User: An exposed tryptophan stands out on one strand of my target, a cold-shock protein from Streptomyces lydicus. What surrounds it, and how does my 93-residue minibinder sit there?

Target sequence: MIMRVRAMPTGTVKWYEAGRGVGVITQDGTETDAMAFRSAIQGNRERGLLQGERVLFNITQDAAGIRADNIYRLGQL

Starting binder: MSEKEAFDRLEELWDRAKNLVAPALPEDRREGVEKFFESGKEAIRAIRAGEEAEKRLRELKKALRKNAKEFGAVSPEAAAVIREMYRIAKGLR

The predicted pose of the binder on its target:
């Protein structure tokens, strides 16, 4: 899919609890913390995320809080 | 249940869910979770105040269904609390 107007934010995984499927990503520039749920991780979801890992994601603010969706790992090789 | 009682209950239950989820995590990992819950509490208060209430209520109900699933692995008890919030929110129409 070709990105049209907005690039997806990048950020860094502040922490992730693999056994519980929850973590926090800090968005570059804004320093906004967003909840990261296992269900939003693209690719190998069971591995989860690693602290310090660079990610591309959508930031969503809805009625329940700020979350990261469509999480792609950038530092993964 | 009156509208006032429903909103009082929603705020109480959201705080209860926070207090079930946050302690399930190491202390140094609670801040981001607590900020998430504070944002949701502000959203409930905005609905209560009538700020775009129909739209925000629809969005809240959608978010609560998602949160109940998402927090289940952290705390099954929190998931149950959030499902009860969903039932209450449905009744506000």

Expert: That tryptophan, W15, shares the target's sheet with hydrophobic V22, M35 and F37 and charged E17, D33 and R67. Nearby are R20 and a hairpin running from D62 to I66. The binder meets this surface mainly with its second and third helices. All structures and binding effects here are computed predictions, and none is an experimental measurement.

User: With the starting design as the reference, what does F36->Y do?

Expert: The modelled interface improves, and this mutant becomes the reference. On the binder's second helix, tyrosine covers target M35, A64, G65 and I66, just as phenylalanine does. Binder K66 also stops crowding the like charge of target R67. The ring may preserve the packing while its hydroxyl suits a partly exposed edge, though its contacts show no clear cause.

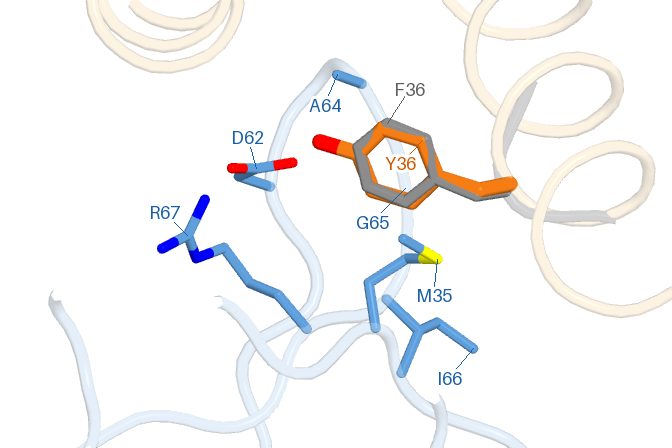
F36->Y near target M35 and A64 to I66, with the old side chain gray, the new one orange and target residues blue. Throughout, dashed lines are the polar contacts of just the one model drawn; a bond that most other predictions lack is treated as absent in the text.

User: And V33->E, a turn earlier on that helix?

Expert: The modelled interface deteriorates sharply, and the binder can no longer be placed reliably. Valine rests against target W15 and M35. Pressing a charge onto that hydrophobic patch probably costs too much in lost water contacts, so valine stays.

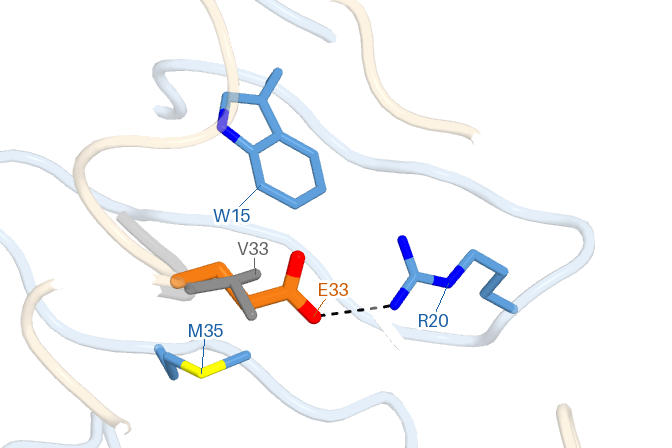
V33->E with target W15, R20 and M35.

User: What about L25->Y + A63->W?

Expert: This mutant is predicted to be far worse, with no dependable binding arrangement. Binder L25, in a loop, only grazes target W15, E17, R20 and V22, while binder A63, on the third helix, brushes the hairpin tip. Either larger ring might fail to fit, but the pair cannot show which.

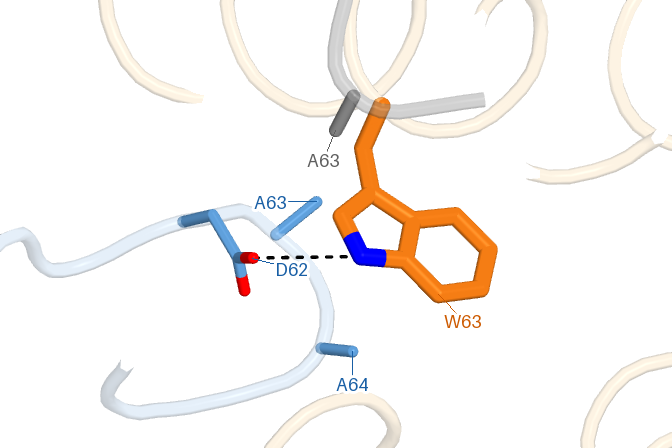
A63->W with target D62, A63 and A64.

User: How does P23->K + A43->S fare?

Expert: It improves the modelled interface, and both mutations join the reference. Position 23, on the first helix, has no lasting target contact with either residue. On the second helix, serine keeps alanine's packing against target A63 and adds a hydrogen bond to its backbone. A small hydroxyl plausibly suits that exposed turn, although neither mutation is tested alone. Binder E70 meanwhile loses its salt bridge to target R67, and binder K66 moves close to that arginine again.

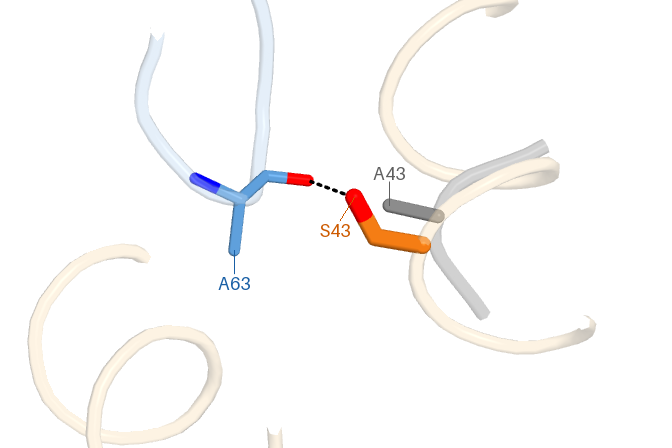
A43->S with target A63.

User: What happens with A24->Q + Y36->Q?

Expert: The modelled interface deteriorates badly. At the end of the first helix, binder A24 has a backbone hydrogen bond to target R20, and glutamine both bonds to and touches that arginine. Binder Q36 keeps target M35 and I66, bonding to the latter's backbone, but lets go of A64 and G65. Losing the ring's broad cover is a plausible cause, though the mutations are not separated.

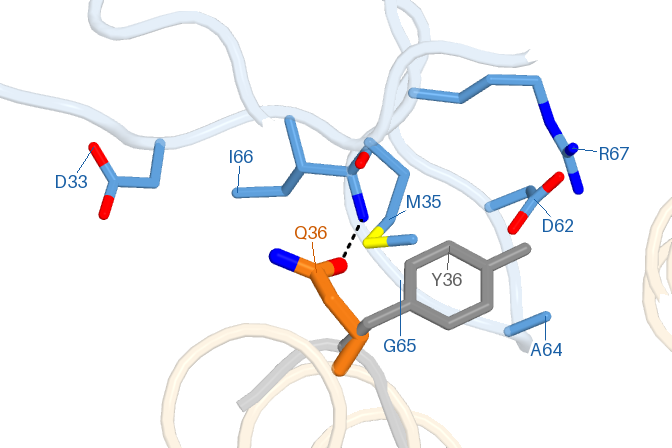
Y36->Q with target M35 and the hairpin from D62 to R67.

User: And E34->R?

Expert: The modelled interface improves, making this the new reference. Neither residue at this second-helix position touches the target consistently, and the only new contact is binder K66 against target F37. The charge reversal may act indirectly, but the contacts leave the gain largely unexplained.

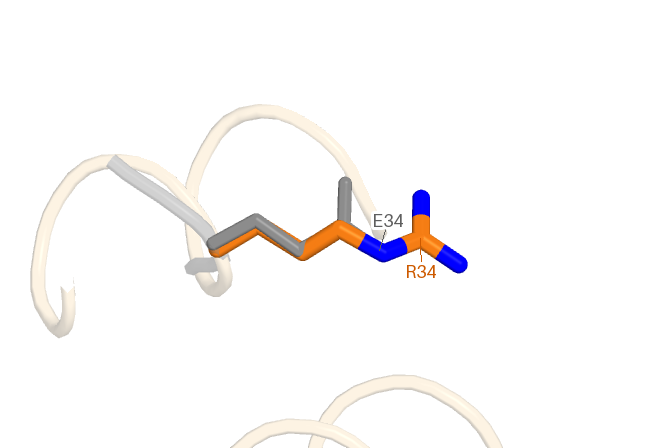
E34->R, with no target residue close enough to draw.

User: What does its neighbour K35->F do?

Expert: Here the modelled interface deteriorates. Lysine forms a salt bridge with target D33, which phenylalanine trades for packing on target I66. The new hydrophobic contact apparently fails to repay the lost charge pair, so lysine stays.

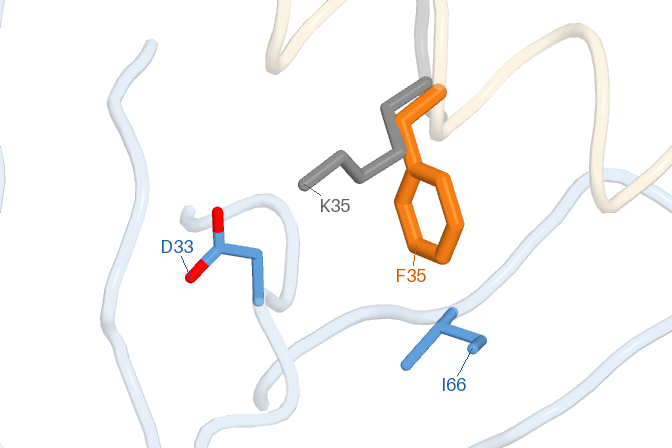
K35->F with target D33 and I66.

User: How about P26->F + F37->M?

Expert: The predicted interface suffers a large setback. In the binder's loop, phenylalanine touches target E17 as proline does, and at binder position 37 both residues merely skim target A64. Elsewhere, the bridge from binder K35 to target D33 disappears, as does binder F71's contact with target V22. Changes in loop shape or helix packing might be responsible, but neither mutation can be singled out.

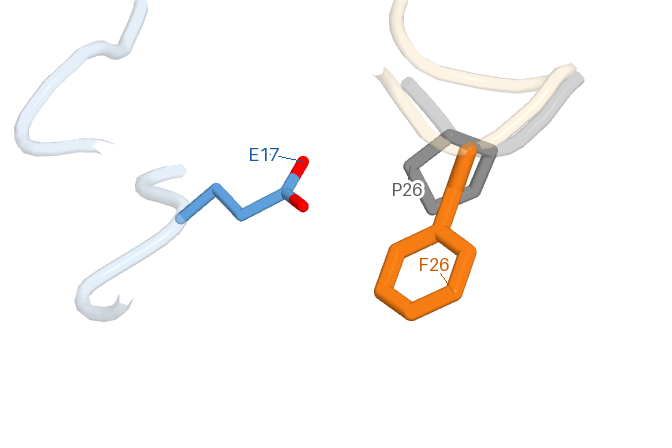
P26->F with target E17.

User: What comes of E70->S on the third helix?

Expert: The modelled interface deteriorates steeply. Glutamate lies against target F37 and hydrogen-bonds to target S39. Serine still touches F37 but bonds to target R67 instead, while binder V33 leaves target W15 and binder F71 leaves target V22. Glutamate's reach and negative charge probably help seat this helix beside a positive part of the target.

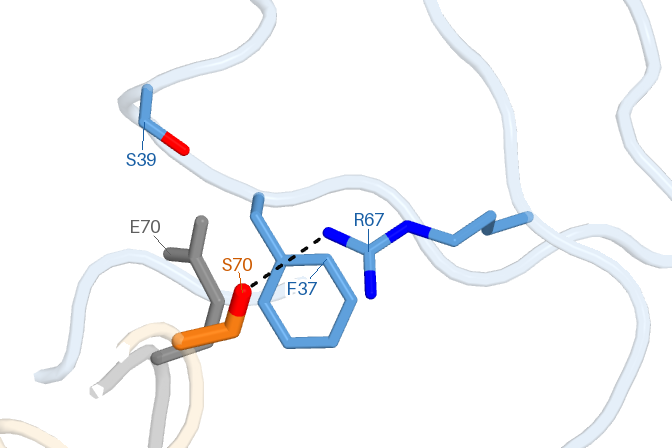
E70->S with target F37, S39 and R67.

User: And K35->F + K66->F together?

Expert: The modelled interface holds about level, so the reference stands. Position 35 again exchanges its bridge to target D33 for contact with target I66. On the third helix, F66 keeps lysine's packing on target F37 and R67 without the charge repulsion. Since K35->F alone is unfavorable, K66->F seems to compensate, though its effect on its own is unknown.

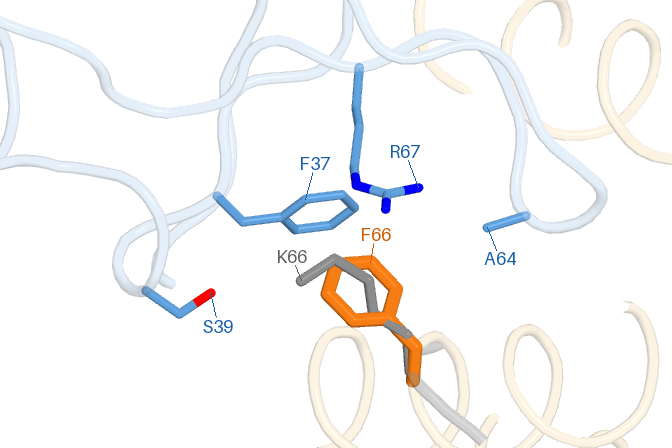
K66->F with target F37, S39, A64 and R67.

User: What about R48->A?

Expert: The modelled interface is essentially unchanged, and the mutation is not kept. Neither arginine nor alanine makes a persistent target contact from this end of the second helix, which probably explains the tolerance despite some shifted packing elsewhere.

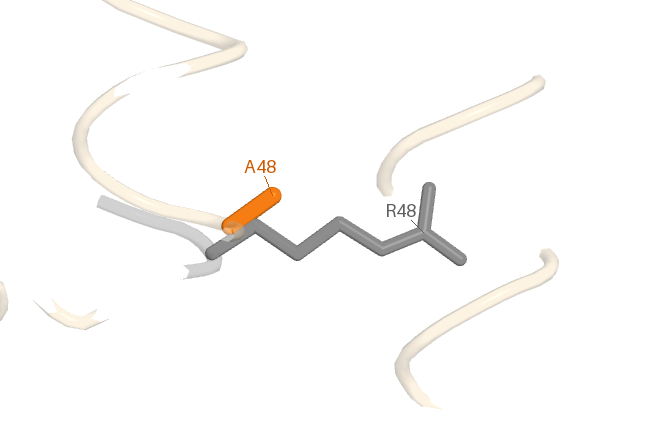
R48->A, with no target residue within drawing range.

User: How does L60->A + F71->I turn out?

Expert: It makes the modelled interface deteriorate. Both mutations shrink third-helix side chains. Leucine rests on target A63, which alanine scarcely reaches. Phenylalanine spans target V22 and F37, whereas isoleucine keeps only F37. Thinner hydrophobic cover is the likely cost, though each mutation's share is unknown.

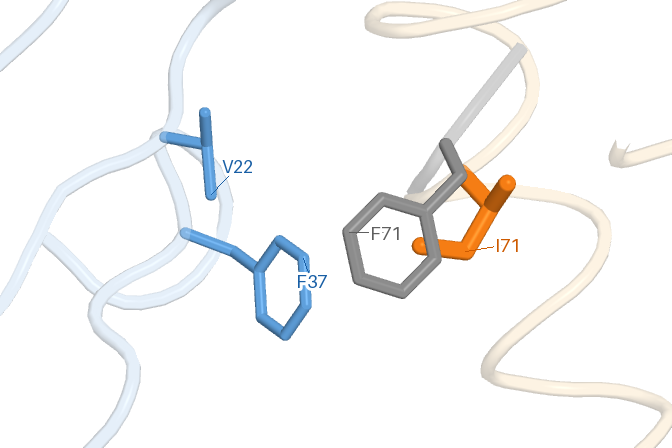
F71->I with target V22 and F37.

User: And A63->Y by itself?

Expert: The modelled interface deteriorates severely. The binder's alanine now nestles against target D62 and A63, while tyrosine meets target D62 and A64. Binder L60 loses target A63, binder V33 loses target M35, and the bridge to target D33 breaks. A large ring seems to displace the hairpin from its seat, which also fits the earlier mutant with tryptophan here.

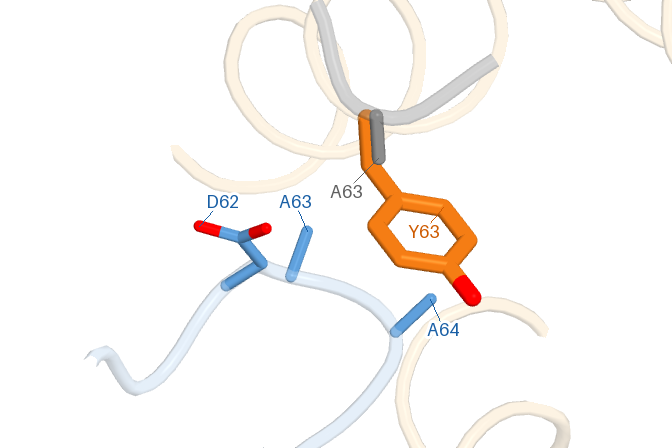
A63->Y with target D62, A63 and A64.

User: What does R29->K do at the start of the second helix?

Expert: It leaves the modelled interface much as it is, and arginine stays. Both side chains lie against target W15 and form a salt bridge with target E17, which lysine also packs against. A long aliphatic stem with a positive tip appears sufficient.

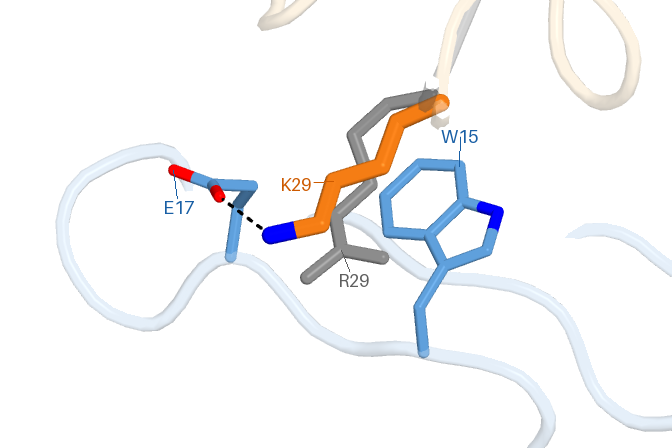
R29->K with target W15 and E17.

User: How does Y36->H compare?

Expert: The modelled interface deteriorates greatly. In the current reference, tyrosine touches target M35, F37, A64, G65 and I66, hydrogen-bonds to D62 and has a backbone bond with G65. Histidine keeps only target M35 and A64, bonding to the latter's backbone. Taken with phenylalanine and glutamine, this suggests the position needs a large six-membered ring, ideally with a hydroxyl.

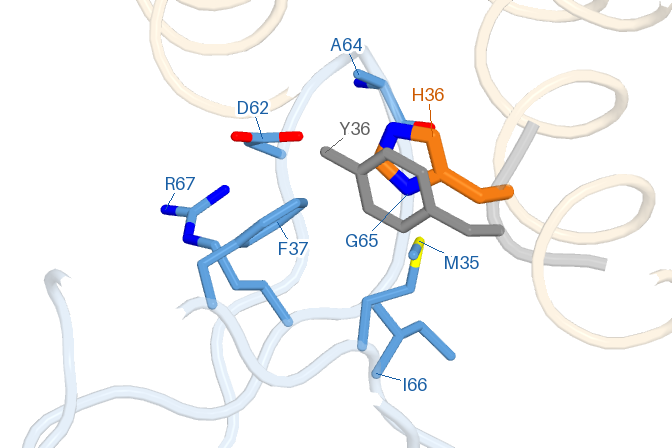
Y36->H with target M35, F37 and the hairpin from D62 to R67.

User: And A24->P?

Expert: The predicted interface gets worse. Alanine's backbone hydrogen bond to target R20 gives way to simple packing, and binder P26 loses contact with target E17. Proline restricts backbone geometry, so it may reshape the end of the first helix and the following loop.

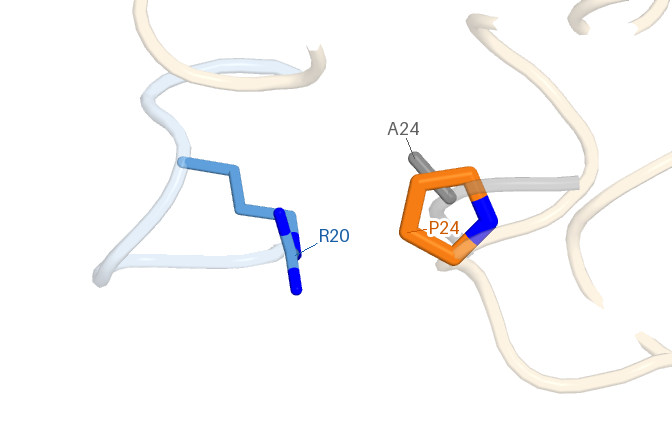
A24->P with target R20.

User: What about L25->V + E70->R?

Expert: The modelled interface deteriorates, and the reference stands. In the loop, valine keeps leucine's contact with target E17 and adds target W15. Arginine still lies on target F37, but loses the hydrogen bond to target S39 and brings a positive charge against target R67. That agrees with a preference for glutamate, although valine's contribution is not isolated.

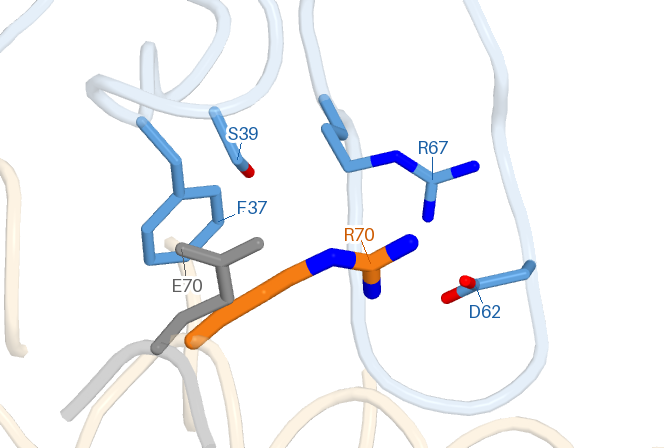
E70->R with target F37, S39, D62 and R67.

User: Which design comes out best overall?

Expert: The one carrying P23->K + E34->R + F36->Y + A43->S. Its modelled interface is far better than the starting one and is predicted with confidence, though whether it really binds is unknown.

Final binder: MSEKEAFDRLEELWDRAKNLVAKALPEDRREGVRKYFESGKESIRAIRAGEEAEKRLRELKKALRKNAKEFGAVSPEAAAVIREMYRIAKGLR

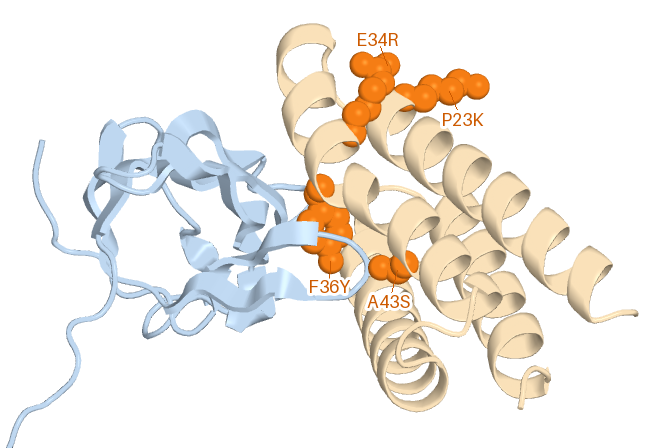
The whole final complex, with the target pale blue, the binder pale orange and side chains that differ from the start as orange spheres.

User: So what does this target want from a binder?

Expert: The predictions favor hydrophobic cover across the target's sheet. Binder Y36 spans target M35, F37 and the hairpin, binder V33 sits on target W15 and M35, and binder F71 bridges target V22 and F37. At the hairpin tip, they favor a small residue at binder position 63, with L60 alongside and S43 bonding to the target backbone, although the evidence for those two comes from paired mutations.

Around the rim, they favor arginine or lysine at binder position 29 for target E17, lysine at 35 for target D33, glutamate at 70 near target S39 and R67, and a backbone at 24 able to bond to target R20. Arginine at binder position 34 helps the model for unclear reasons.

The predictions argue against a negative charge at binder position 33, smaller polar residues at 36, bulky rings at 63, proline at 24, and giving up the glutamate at 70.